Binder variants for 3-hydroxyanthranilate 3,4-dioxygenase

Target, 3-hydroxyanthranilate 3,4-dioxygenase: MLTYGAPFNFPRWIDEHAHLLKPPVGNRQVWQDSDFIVTVVGGPNHRTDYHDDPLEEFFYQLRGNAYLNLWVDGRRERADLKEGDIFLLPPHVRHSPQRPEAGSACLVIERQRPAGMLDGFEWYCDACGHLVHRVEVQLKSIVTDLPPLFESFYASEDKRRCPHCGQVHPGRAA

Starting minibinder: SEFIARQDEVLEELKELNENGEYEALKKLHNKAEDEGLVPKREELLEEGDEEGIAEVDDMIEKMADVVGEPFKYEPDFQ

Folding the sequences together gives this model.
Amino acid sequence: MLTYGAPFNFPRWIDEHAHLLKPPVGNRQVWQDSDFIVTVVGGPNHRTDYHDDPLEEFFYQLRGNAYLNLWVDGRRERADLKEGDIFLLPPHVRHSPQRPEAGSACLVIERQRPAGMLDGFEWYCDACGHLVHRVEVQLKSIVTDLPPLFESFYASEDKRRCPHCGQVHPGRAA
Amino acid sequence: SEFIARQDEVLEELKELNENGEYEALKKLHNKAEDEGLVPKREELLEEGDEEGIAEVDDMIEKMADVVGEPFKYEPDFQ
């Protein structure tokens, strides 16, 4: 039995789901309850957090352009995802995807996290670069697990205050 | 239409799931409504050239997306 259905045309699928590849939804997971997490991510969207994924993330920028803000060897770096580019992000490399273009589409593939393998979400000070706040979560469902985590940070000046220089992180993207 | 009336019932269920914080069930119901209803119906109407029908389906698509997207307005998209 083909649990996930027959092969289908991916460009057509993307066109049919374009209404979800923009705010307020922003993305669509292609198959449900699968070992590979296959998602198409649209735009526009900007974010202030950095993700610490304990596993690899694969990117294929199918339409339009995006970029990842990274921390690599203690330095801020940028990896461009130009249309047609692929990229394999190693585990634990802090990344903050920026997707400025409406109509853009990126294929992102991840793995289900085994129990005990946690994801981290971090914010860094715009003024001095010091870590402001880190939260870890056993990520089972992005729709259930993430909203309370982000809202907790956004709502608290104490969590947003840089411990090094005292600057209060703005929380959300402008 | 009878199709839109059934989608209105799904929309109300989506609203209830959202209000109750049942976000996994919300996402699953929305995915089902899209894949089994709205997308195929829109393609059917497009082949028939039924512009008024397409507008009704598109309005429903937008309403459901607004409900499903509400919990994630303040969340960055997952990679």

All structures and binding outcomes here are computed predictions, untested by experiment.

1. Problem: What do F72L and D77Y, both in binder helix 3, do to the starting design? Solution: The variant scores above it and becomes the working design. Phe72 lay against target Val143 and Pro147, while Asp77 hydrogen-bonded to target Asn27 and Arg47. Neither replacement finds a lasting partner, although the backbone of binder Pro76 now bonds to Arg47. The contacts do not explain the gain.

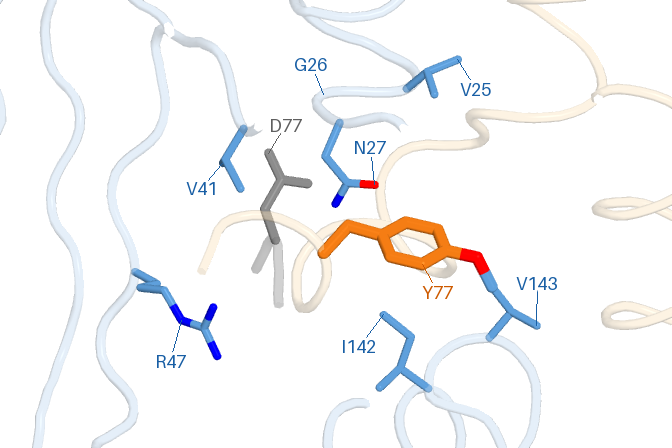
D77Y, with the old side chain gray, the new one orange, and target residues including Asn27, Val41 and Arg47 blue. These views use one predicted model apiece and draw its polar contacts as dashes; the text counts only contacts that most of the models share.

2. Problem: How does Q79H, at the binder's C-terminal tip, fare? Solution: By the model, this variant is more likely to bind, and the edit is kept. Gln79 touched target Val41 and made a backbone hydrogen bond to target Arg99. His79 rests on the target's strand residues Thr39, Val41 and Val108 and hydrogen-bonds to its Thr39 and Glu110. A ring with polar nitrogens seems to suit this partly greasy, partly polar site.

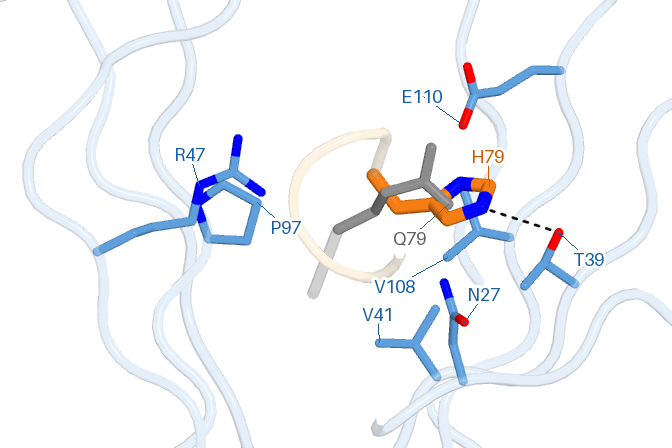
Q79H beside target Thr39, Val41, Val108 and Glu110.

3. Problem: What follows from A65I in helix 3? Solution: The variant scores far below the working design and is dropped. Alanine and isoleucine both touch only Pro24 on the target, so the added bulk finds no new partner, but the contacts leave the size of the fall unexplained.

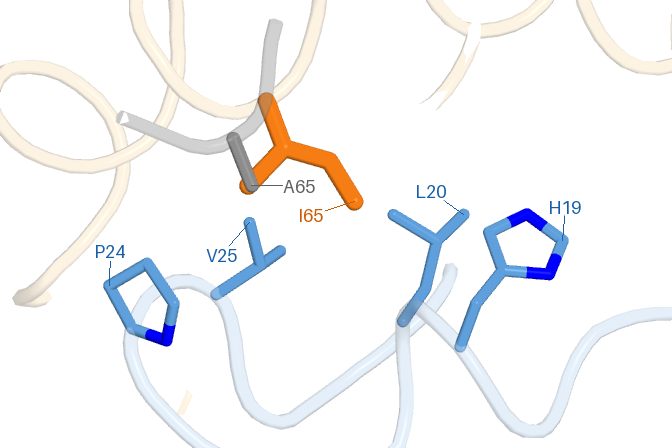
A65I near target His19, Leu20, Pro24 and Val25.

4. Problem: Where does E34F in helix 2, with E75A in helix 3, place? Solution: It scores below the working design, so neither edit stays. Phe34 lies against target His17 and Leu20 but cannot make glutamate's hydrogen bond to target His19. Ala75 still reaches target Ile142 but loses target Val143 and a backbone bond to target Asn27. Either edit could be responsible.

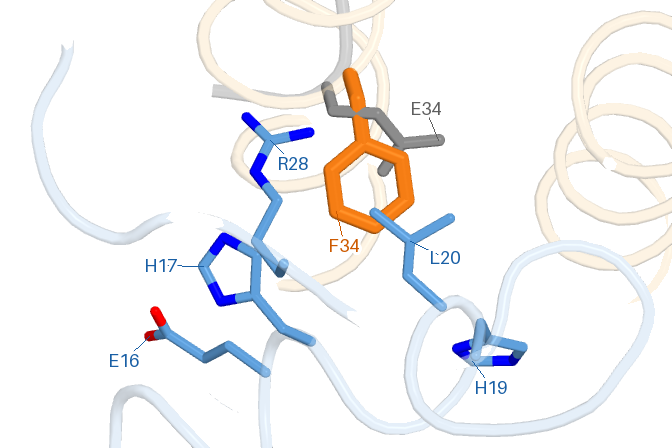
E34F among target His17, His19 and Leu20.

5. Problem: What happens with I61F in helix 3? Solution: Binding is far less likely, by the model, and Ile61 stays. Isoleucine leaned on target His19, whereas the variant cannot be placed reliably on the target. The larger, rigid ring may fit poorly, but there are no new contacts to judge by.

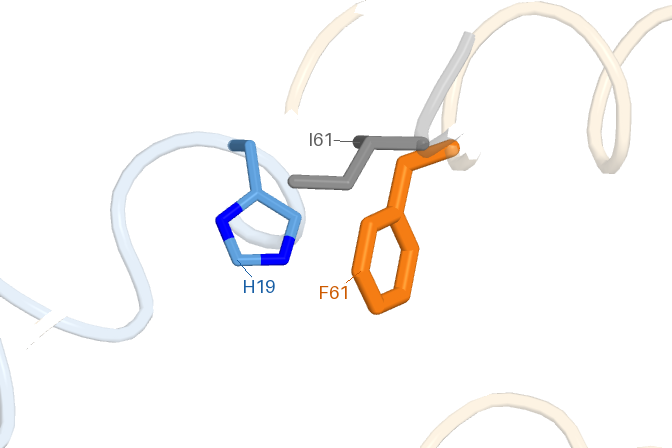
I61F near target His19, with the variant laid onto the earlier design's pose.

6. Problem: How does Y23D in helix 2 combine with I61M and G69A in helix 3? Solution: The combination scores far below the working design and is discarded. Binder Tyr23 and Ile61 touched target Val143 and His19 respectively, and Gly69 grazed target Pro24. The variant has no dependable predicted arrangement, so lost packing is only a guess, and no single edit can be blamed.

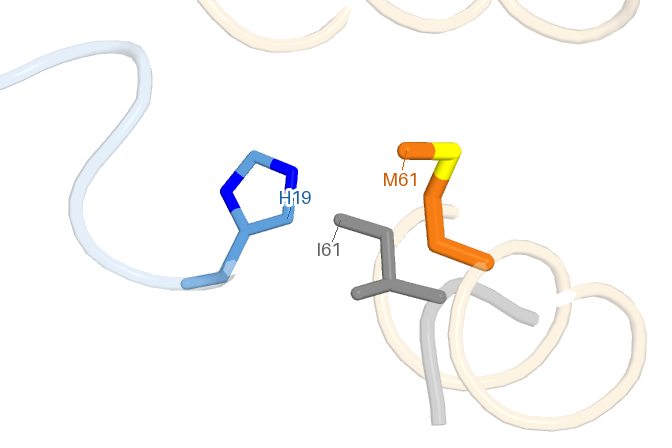
I61M beside target His19, with the variant superimposed on the earlier design's pose.

7. Problem: What comes of E43D in helix 2, with K73A and Y77A in helix 3? Solution: The model makes this variant far less likely to bind, and it is set aside. The binder shifts on the target. Asp43 gains a salt bridge to target Arg12 but, like glutamate, sits near the negative target Glu16. Ala73 trades a salt bridge with target Glu151 for contact with target Pro24. Tyr77, which in the working design now lies against target Arg47 and Phe150, gives way to an alanine that scarcely reaches the surface. These losses plausibly outweigh the new bridge.

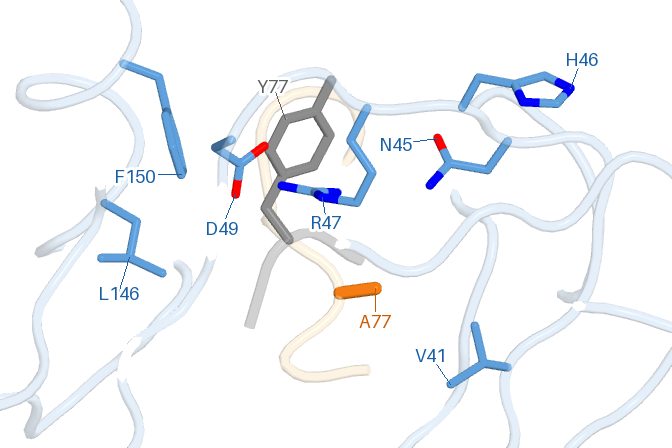
Y77A near target Val41, Arg47 and Phe150.

8. Problem: How does K27L in helix 2 compare? Solution: It scores far below the working design, which keeps Lys27. Leucine settles against target Val143, which lysine only brushed, but binder Glu24 loses that same partner, and binder Glu34 and Val39 lose target Leu20 and His17. The local hydrophobic gain may cost packing elsewhere along the helix.

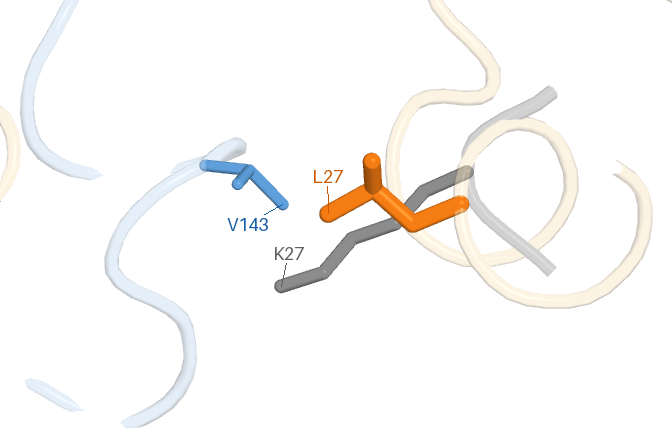
K27L next to target Val143.

9. Problem: What do I61L, P76L and Y77K, all in helix 3, do together? Solution: They leave the design far less likely to bind, by the model, and are not kept. Leu61 adds contact with target Leu20, and position 76 moves its backbone bond from target Arg47 to Asn27. Lys77 retains a backbone bond to Arg47 but lacks tyrosine's packing against that residue and target Phe150. Binder Glu34 also parts from target His19. Losing the aromatic ring may matter, though no variant isolates it.

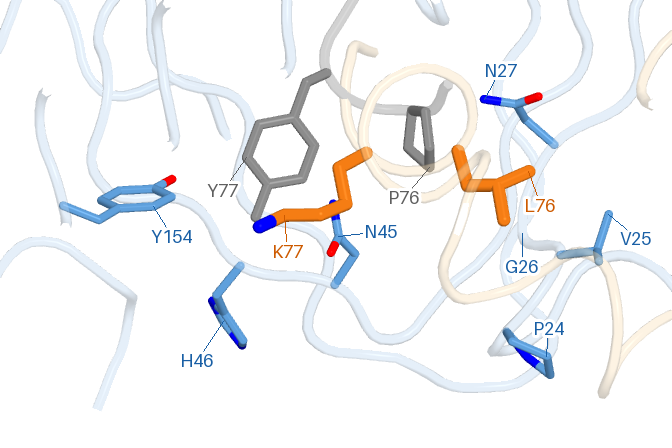
Y77K and P76L near target Val25, Asn27, His46 and Tyr154.

10. Problem: What is the effect of F78I, at the end of helix 3? Solution: The variant scores above the working design and replaces it. Isoleucine keeps phenylalanine's contacts with target Arg113, Leu139 and Ile142, gives up target Ile37 and Glu110, and adds a backbone hydrogen bond to target His51. Binder His79 gains one to target His95 while losing its bond to target Thr39. The smaller hydrophobic side chain may let the backbone settle better.

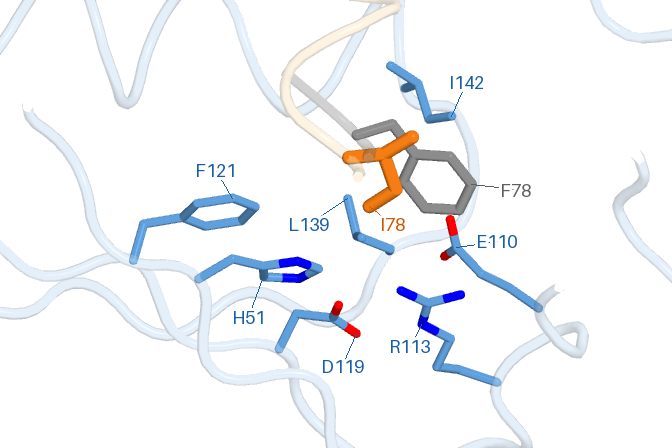
F78I among target His51, Arg113, Leu139 and Ile142.

11. Problem: How does E43R in helix 2 fare alongside A65I and I78F in helix 3? Solution: This variant is far more likely to bind, by the model, and all three edits carry forward. Arg43 turns a repulsion with target Glu16 into a salt bridge, although the reverse happens with target Arg12. Ile65 spans target His19, Leu20 and Pro24, where alanine only skimmed Pro24. Phe78 regains target Ile37 and Glu110 and keeps the backbone bond to target His51. The charge swap is a tempting explanation, but it is never tested alone. Since A65I by itself scored far lower and F78I higher, these positions may depend on their context.

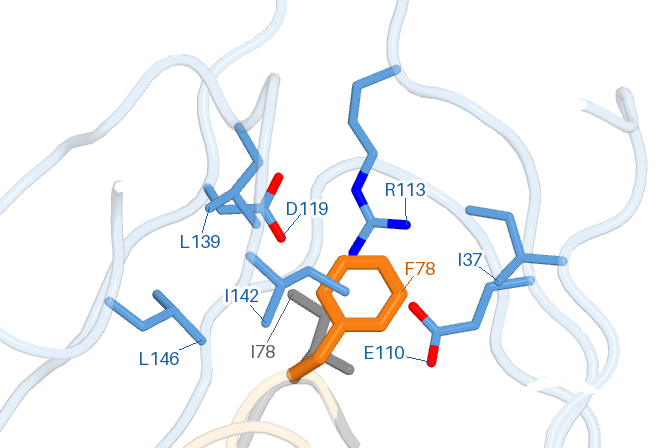
I78F among target Ile37, Glu110, Arg113, Leu139 and Ile142.

12. Problem: What results from E24L and E34Q in helix 2, with G69V in helix 3? Solution: The variant scores far below the working design and is dropped. Leu24 still touches target Val143 but forfeits glutamate's hydrogen bond to target Ser141. Gln34 keeps the bond to target His19 without packing against it. Val69 presses on target Pro24, which glycine hardly met. The missing bond or the added bulk could each contribute.

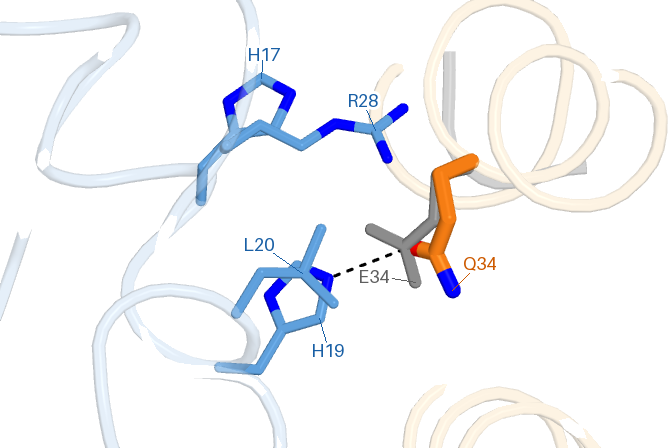
E34Q beside target His17, His19, Leu20 and Arg28.

13. Problem: Where does Y74V in helix 3 leave the design? Solution: It is far less likely to bind, by the model, so Tyr74 remains. Tyrosine covered target Pro147, Phe150, Glu151 and Tyr154 and hydrogen-bonded to target Glu151 and Arg172. Valine reaches only target Ile142, and binder Lys73 loses its salt bridge to Glu151. This patch appears to need a broad ring with a polar tip.

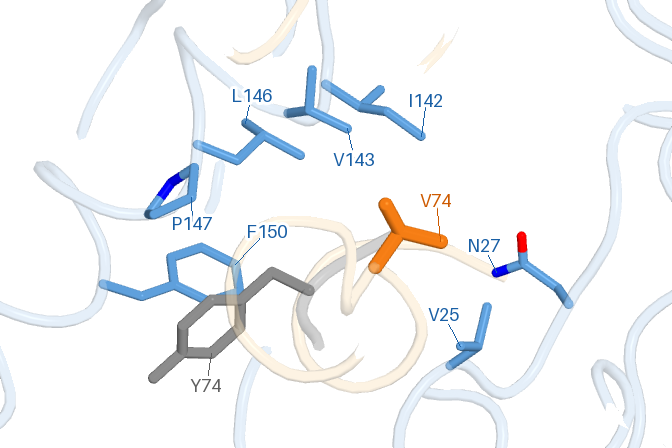
Y74V near target Ile142, Pro147 and Phe150.

14. Problem: What does G69M in helix 3 do? Solution: It scores far below the working design, and Gly69 stays. Methionine lies against target Pro24 and Val25, which glycine merely grazed, while binder Tyr23 loses target Val143 and binder Ile65 loses target His19. A side chain here may nudge the binder out of position, consistent with the variants containing Ala69 and Val69.

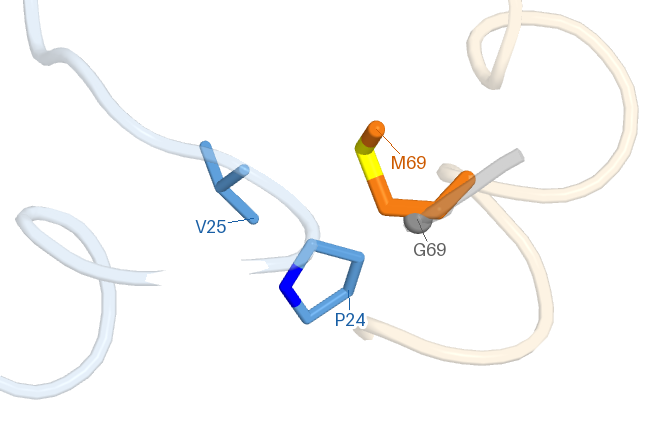
G69M beside target Pro24 and Val25.

15. Problem: How do V39E in helix 2 and P76G in helix 3 turn out? Solution: By the model, binding becomes far less likely, and neither is kept. Val39 rested on target Glu16 and His17; glutamate hydrogen-bonds to that histidine but brings a negative charge close to Glu16. Pro76 fitted against target Val25, Gly26 and Asn27, with a backbone bond to target Arg47, whereas glycine makes only glancing contact. Repulsion, lost packing and added flexibility are all plausible causes.

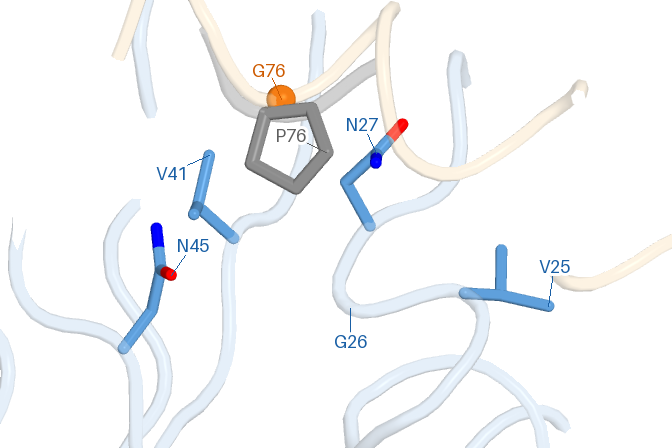
P76G near target Val25, Gly26 and Asn27.

The best design overall is variant 11, which differs from the start by E43R, A65I, F72L, D77Y and Q79H and scores far above it.

Final sequence: SEFIARQDEVLEELKELNENGEYEALKKLHNKAEDEGLVPKRRELLEEGDEEGIAEVDDMIEKMIDVVGEPLKYEPYFH

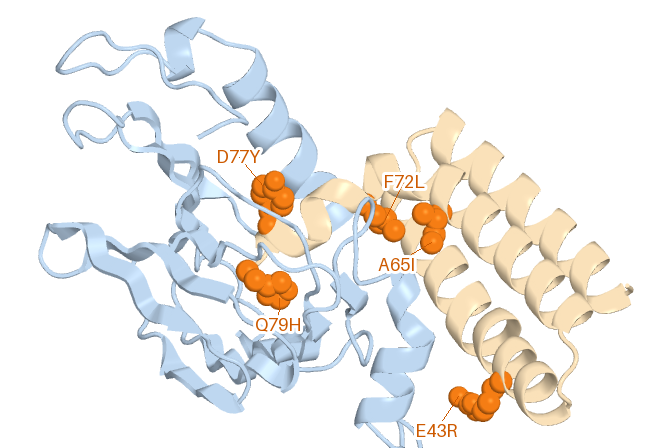
The final complex, with the target pale blue, the binder pale orange, and side chains that differ from the start as orange spheres.

The predictions favor a binder anchored by its C-terminal stretch. They favor Tyr74 across the target helix bearing Phe150 and Glu151, a hydrophobic residue at 78 (phenylalanine or isoleucine) against target Leu139 and Ile142, and His79 for both packing and hydrogen bonding near target Val41 and Glu110. Support for Pro76 and Tyr77 beside target Arg47 comes only from combined edits. The same holds for the hydrogen bonds of binder Glu24 and Glu34, for uncharged Val39 and positive Arg43 facing target Glu16, and for Ile65 against target His19, Leu20 and Pro24.

The predictions also favor keeping binder Lys27, Ile61 and Gly69. They weigh against leucine at 27, phenylalanine at 61, added bulk at 69, shrinking Tyr74 and, less certainly, placing acidic side chains near target Glu16. Extra hydrophobic contact at one position appears to be a poor trade when it loosens contacts elsewhere.